# Editing a minibinder against a bacterial lysozyme

The target was a lysozyme from Pseudomonadota.

Target sequence: MTKSKSLPAIGQSDRDLAAMLERHEGRRAHPYRDQVGKLTIGVGRNLDDRGLSAEEIDMLLAHDIAIARAGCRALFPAFDGFGRKRQAALISMAFNLGQTRLACFRRMRAAINDGNWIGASHEALDSYWAGQVGHRAQEIATLLRSSSKPG

Starting binder: MTEEEIRKLTREAVEKSEDEEEVERALGRLFKKLLKIVAEEIGEEEAKKLVQEIIDEVRPEVAKEKLN

Predicted complex (target, then binder):
Amino acid sequence: MTKSKSLPAIGQSDRDLAAMLERHEGRRAHPYRDQVGKLTIGVGRNLDDRGLSAEEIDMLLAHDIAIARAGCRALFPAFDGFGRKRQAALISMAFNLGQTRLACFRRMRAAINDGNWIGASHEALDSYWAGQVGHRAQEIATLLRSSSKPG
Amino acid sequence: MTEEEIRKLTREAVEKSEDEEEVERALGRLFKKLLKIVAEEIGEEEAKKLVQEIIDEVRPEVAKEKLN
Repeated sequence: MTKSKSLPAIGQSDRDLAAMLERHEGRRAHPYRDQVGKLTIGVGRNLDDRGLSAEEIDMLLAHDIAIARAGCRALFPAFDGFGRKRQAALISMAFNLGQTRLACFRRMRAAINDGNWIGASHEALDSYWAGQVGHRAQEIATLLRSSSKPG
Repeated sequence: MTEEEIRKLTREAVEKSEDEEEVERALGRLFKKLLKIVAEEIGEEEAKKLVQEIIDEVRPEVAKEKLN
């Protein structure tokens, strides 16, 4: 049997319990220190001692990839038709930079809209971002230049 | 090379740039140049940390000034 990749949802019988836990623990989107100094988030989730499970990490990653993909679709009208390596490169950039900062790469975007992937890779590298991430930018530039089938 | 000099060069690069894309490009070129110089003095890891901290501190300050 293939292991489920999604986290369980709160069932009907647990809704009152969940509400009680939120009242007692609070619901916090940003980390805070609890009474004994432990880094905590959400509904009483102790990050220092428990952290995240592998399934929780996969769920967060999938959600964050979906956000980055949506940002790419907003910035590149033909995005869904790009090859898989080029989609991965752009999603990786959106994931790291966010949509707002990626939108400022107007020369790269124009090159992509013209089908000029060599030019796009050069524009991605001609940036402060490329300096910040080092070799990651070279890997992404290689992916941008790579011909691949749509995914 | 001093932190004050790095701040001055960063400010100049941002002030001369007409938009955020030009800032991004100008800072990319500046970062490469400064990293090379500063790494000779304190090593690559420390140079990257120092220069990046200063650029990230100065960039938003100049951006706010340009909105006025």

All structures and binding effects described here were predicted by computation, and none was measured.

1. The first candidate was D19N/R25I. Binder D19 formed a salt bridge with target R106, while R25, in helix 2, lay against target R107 and bridged to E123 and D126. It scored far below the starting design, which remained the baseline. No reliable complex emerged, perhaps because neutral side chains could not replace those charge pairs.

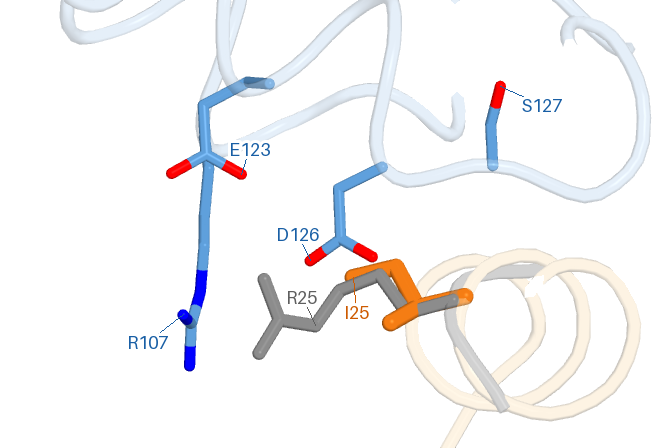
R25I overlaid on the baseline pose near target R107, E123 and D126, with the old side chain gray, the new one orange and target residues blue. Here and below, any dashes link polar atoms that lie close in one sampled model; the text follows the consensus of the predictions, so the two can differ.

2. E21W/K48N altered a loop glutamate that hydrogen-bonded to the backbone of target R106 and R107, and a helix 3 lysine bonded to that of Q132. The pair was predicted to be very harmful, leaving the binding mode uncertain. Bulky tryptophan may have fitted poorly where a carboxylate had met the backbone.

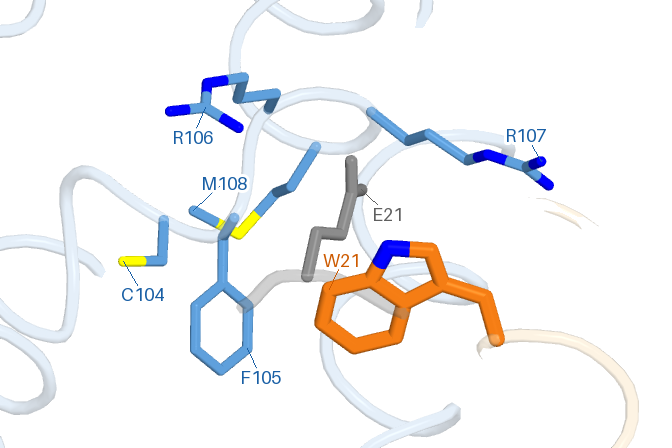
E21W overlaid on the baseline pose beside target C104, R106 and R107.

3. R25L/R29Q replaced two helix 2 arginines, both paired with target D126. The candidate fell far below the baseline and had no dependable pose. That acidic patch had probably lost its charge partners.

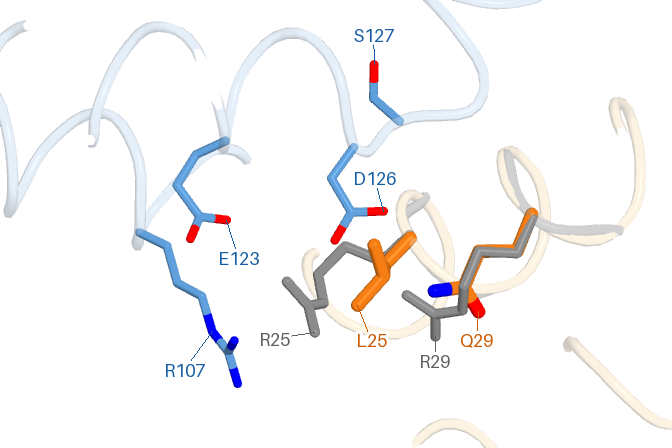
R25L/R29Q overlaid on the baseline pose near target E123 and D126.

4. In E21D/F31Y, the glutamate had contacted target C104, R106 and R107, close to the like charge of E123, and the helix 2 phenylalanine had rested on Y128 and G131. This candidate scored far above the baseline and replaced it. Binder D21 kept a backbone hydrogen bond to target R106, gained a salt bridge with R107 and was no longer near E123; Y31 retained the ring's contacts. The shorter acid plausibly traded repulsion for attraction, though neither edit was tested alone.

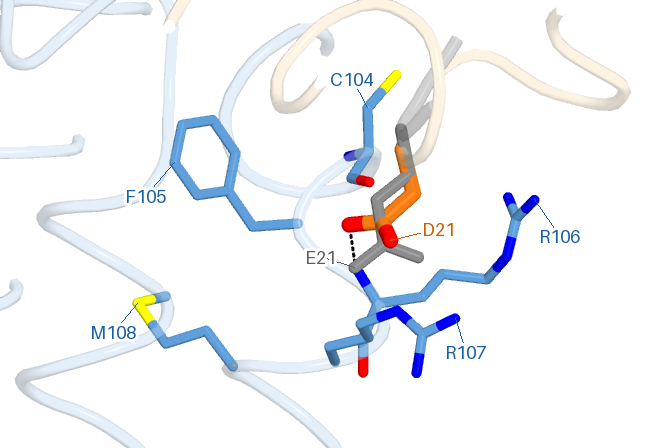
E21D beside target C104, R106 and R107.

5. E20Y/R25Q changed a helix 1 residue touching target C104 and the arginine paired with E123. A score far below the baseline followed, with no trustworthy placement. Either the lost salt bridge or the added ring could have been responsible.

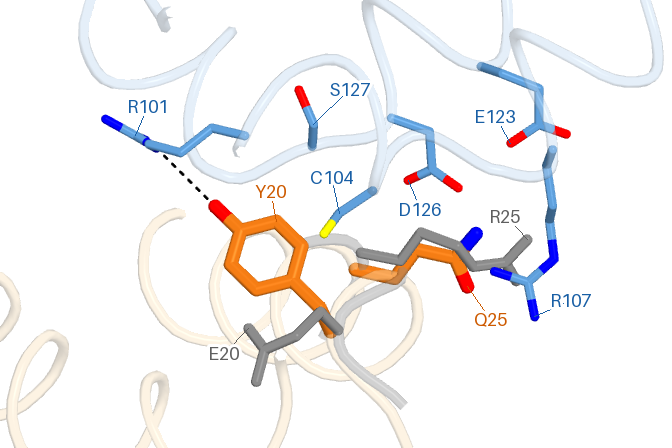
R25Q/E20Y with target C104, R107, E123 and D126.

6. G28M/I55V involved a helix 2 glycine that grazed target S127 and Y128, and a helix 3 isoleucine resting on Y128. The edits were predicted to be strongly harmful, and the binder found no convincing position. Methionine may have crowded a close approach, while valine offered the tyrosine less surface.

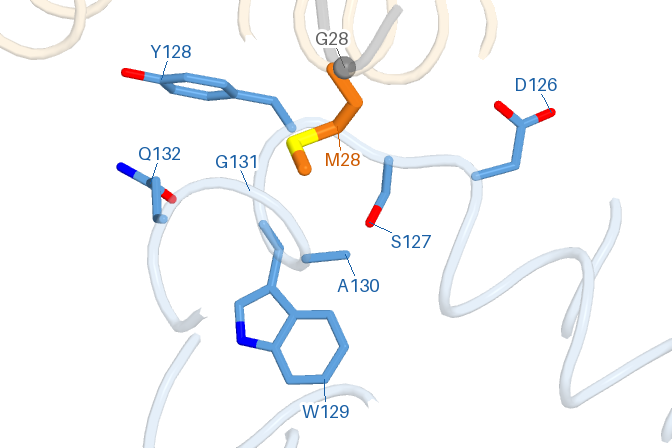
G28M overlaid on the baseline pose near target S127 and Y128.

7. Next came E24I/D56N. Binder E24, in helix 2, paired with target R101 and hydrogen-bonded to the backbone of Y128 and W129; D56, in helix 3, bonded to Y128. The candidate scored far below the baseline, without a credible complex. Isoleucine has neither charge nor side-chain acceptors, making it the likelier cause.

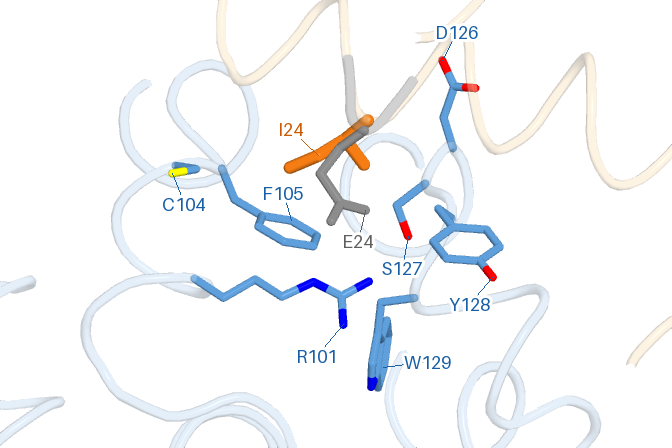
E24I overlaid on the baseline pose among target R101, Y128 and W129.

8. E24K/R29E reversed the binder charges facing target R101 and D126, respectively. The predicted harm was large, and the pose was unresolved. In the baseline arrangement, both salt bridges would presumably have become repulsions.

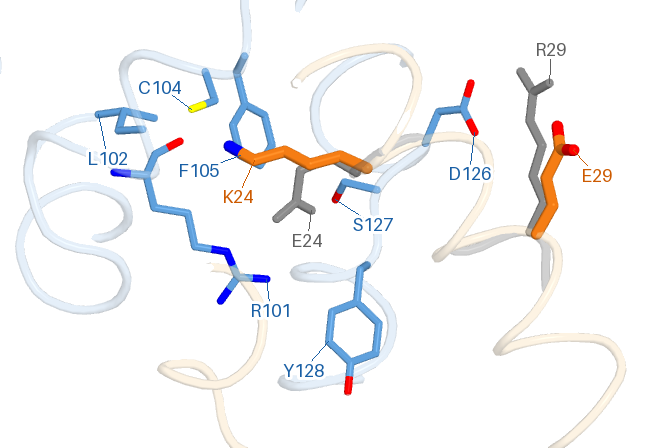
E24K/R29E overlaid on the baseline pose near target R101 and D126.

9. R25H/Q52N replaced the arginine contacting target R107 and E123, and a helix 3 glutamine lying against Q132. It scored about level with the baseline, which was kept. Binder H25 hydrogen-bonded to target R107, E123 and the D126 backbone, and N52 to Y128. Histidine can both donate and accept hydrogen bonds, which may have suited this patch of mixed charge.

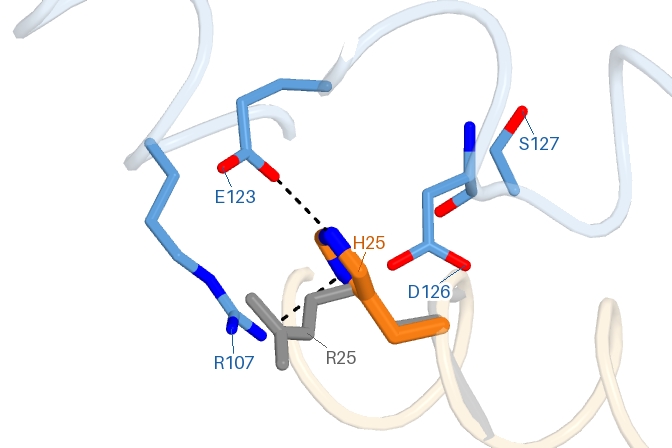
R25H among target R107, E123 and D126.

10. Y31F/D56A edited two binder residues flanking target Y128, the first also touching G131 and the second supplying a hydrogen bond. The result lay far below the baseline, with no secure pose. Because phenylalanine had been accommodated in the starting design, suspicion fell more on alanine, which could not make that bond.

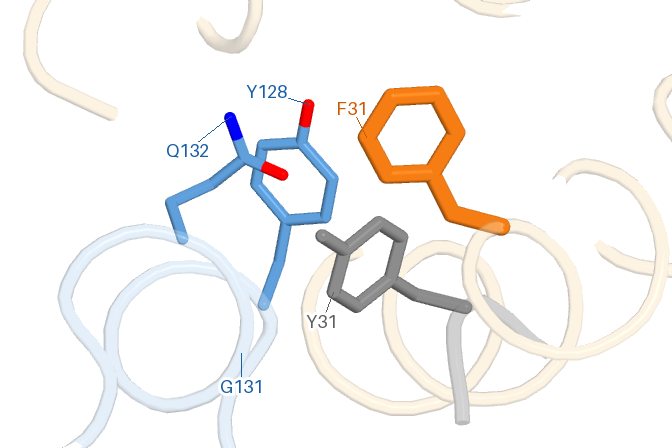
Y31F beside target Y128 and G131.

11. E3R/D56N combined a helix 1 position lacking steady target contact with the aspartate bonded to target Y128. The pair was predicted to be helpful and became the baseline. Binder N56 preserved the hydrogen bond and packing, and R3 stayed off the interface, so contacts did not explain the gain. Position 56 apparently needed no charge, further implicating E24I in candidate 7.

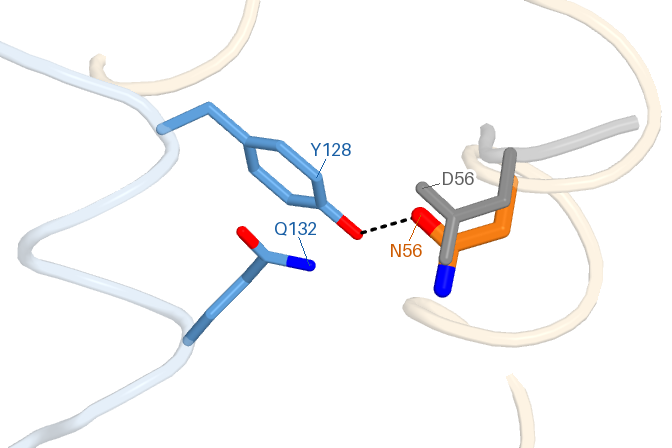
D56N near target Y128 and Q132.

12. E20M/I55M placed methionines where the binder touched target C104 and Y128. It scored below the baseline. Both contacts survived and binder N56 gained a hydrogen bond to target Q132, but R25 lost its bridge to target D126, and D21 its contact with F105. These shifts may have outweighed the gains.

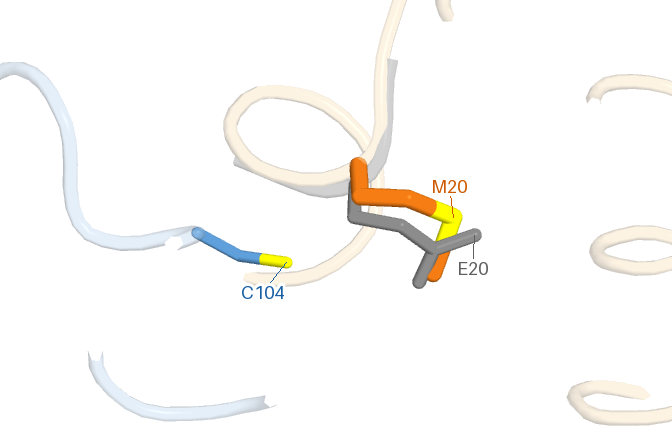
E20M beside target C104.

13. E20Q/Y31H altered the glutamate against target C104 and the ring against Y128 and G131. The edits were predicted to be very harmful, and no well-defined complex formed. Smaller, more polar histidine may have covered that surface poorly, although the lost acid could also have mattered.

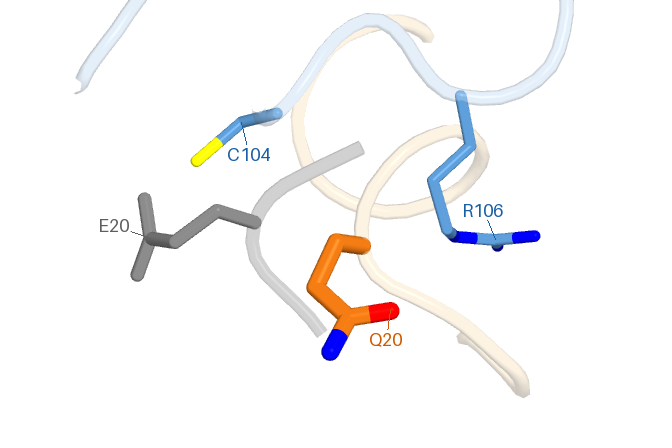
E20Q overlaid on the baseline pose near target C104 and R106.

14. E22D/K32R changed two marginal contacts: a loop glutamate brushing target R106 and R107, and a helix 2 lysine brushing L125. The candidate scored above the baseline and was carried forward. Binder D22 nestled against target F105, R106 and R107, hydrogen-bonding to the backbone of both arginines, while R32 bonded to the backbone of L125 and S127. Binder D19 and E20 lost their contacts with target R106 and C104. The new backbone bonds probably more than compensated, though the credit could not be divided.

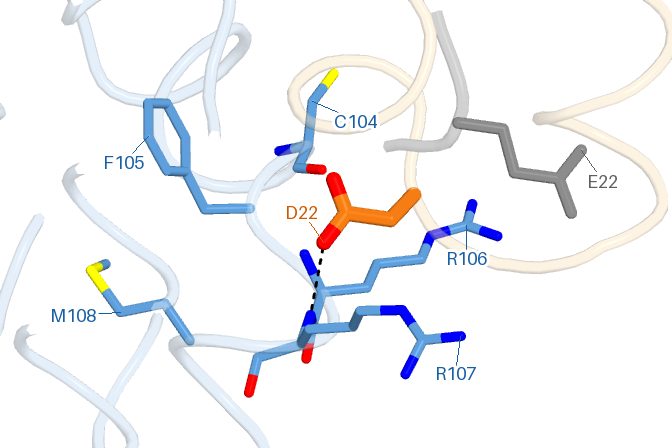
E22D beside target F105, R106 and R107.

15. In R25K/E57K, the arginine had lain against target R107 and paired with D126, while the helix 3 glutamate had no lasting contact. The score dropped far below the baseline. Binder K25 kept those contacts and added a bridge to target E123, but Y31, R32 and Q52 lost contacts with target G131, L125 and Y128, respectively. The binder may have become less well seated.

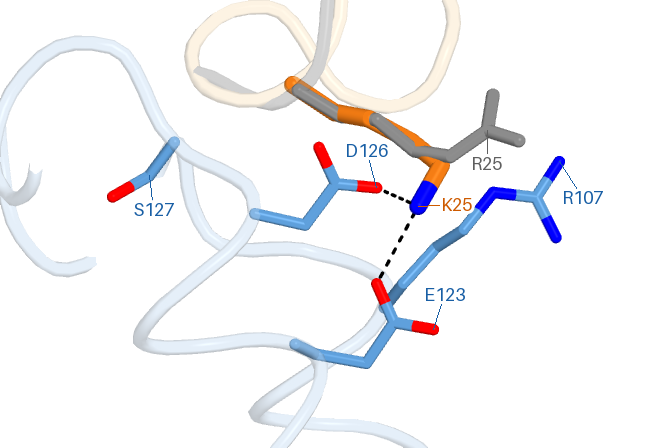
R25K with target R107, E123 and D126.

16. E15L/R25K paired the same edit opposite target D126 with one at a non-contacting helix 1 position. It was predicted to be harmful. Binder K25 again bridged both target acids, and D19 and E20 regained their earlier contacts, but D22 let go of target F105 and R106. Losing that loop anchor was a possible cause.

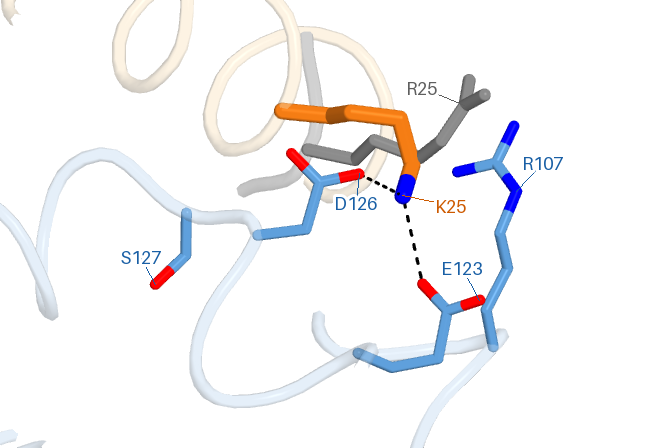
R25K near target E123, D126 and S127.

17. R25K/V51L changed the arginine facing target D126 together with a helix 3 valine that had no steady target contact. This scored far below the baseline. The contacts shifted as in candidate 16, so they did not account for the larger drop.

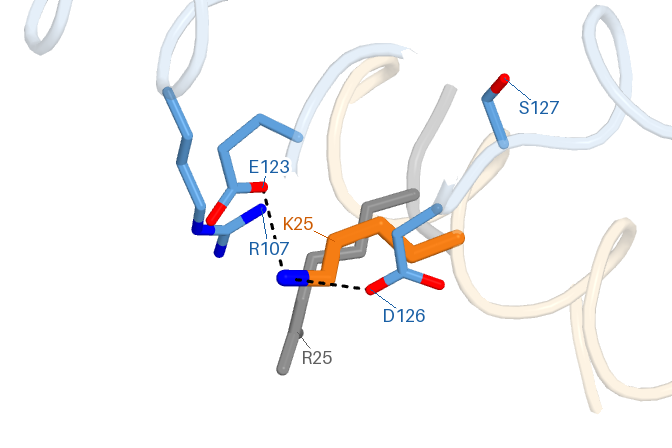
R25K beside target R107 and D126.

18. R25K/K66R joined that arginine edit to one near the binder's C terminus, away from any stable contact. Large harm was predicted. Binder K25 bridged target E123 and D126, and the only loss was the bond from R32 to the target L125 backbone, which hardly explained so large a fall. Four setbacks with different partner edits pointed to lysine itself, perhaps because it lacks arginine's broad, flat hydrogen-bonding group.

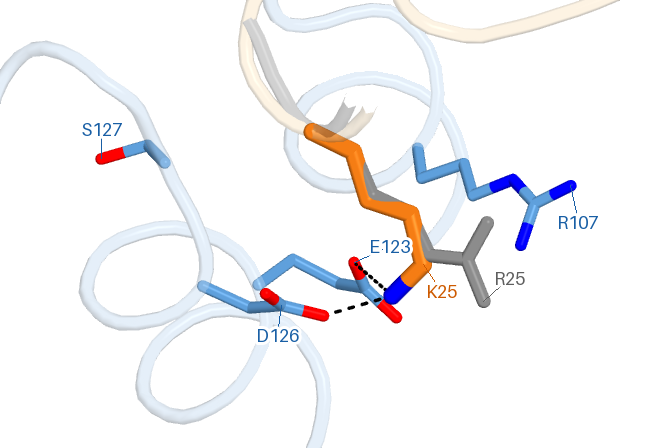
R25K among target R107, E123, D126 and S127.

The best design was candidate 14, carrying E3R/E21D/E22D/F31Y/K32R/D56N. It scored far above the starting design, and its interface was predicted with confidence.

Final binder: MTREEIRKLTREAVEKSEDEDDVERALGRLYRKLLKIVAEEIGEEEAKKLVQEIINEVRPEVAKEKLN

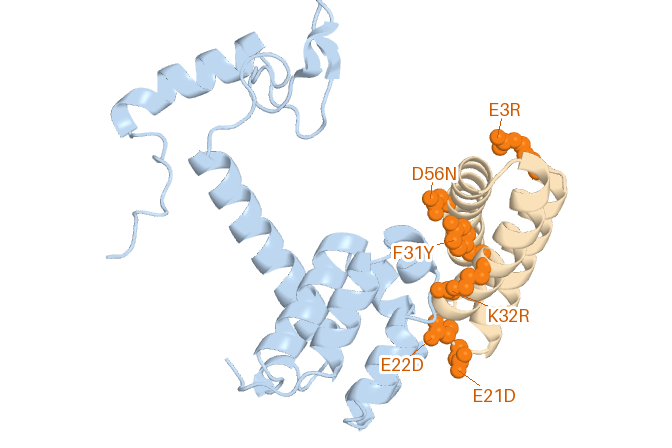
The whole final complex, with the target pale blue, the binder pale orange and side chains differing from the start as orange spheres.

Against this target, the predictions favored short acids in the binder loop, with D21 pairing with target R107 and D22 meeting the backbone of R106 and R107. They favored glutamate at binder position 24, facing target R101 and the Y128 and W129 backbone. Arginines at 25 and 29 suited target D126, and another at 32 reached the backbone of L125 and S127. Histidine at 25 appeared harmless alongside Q52N. Target Y128 was best surrounded by binder L27, Y31, Q52 and I55, with a hydrogen-bonding side chain such as asparagine at 56.

The predictions disfavored reversing the paired charges, placing isoleucine at 24, and using aliphatic residues, glutamine or even lysine at 25. Bulk at 21 or 28, histidine at 31, alanine at 56 and replacements at 20 or 55 also appeared only in lower-scoring candidates. Since every edit came with a partner, these preferences remained inferences.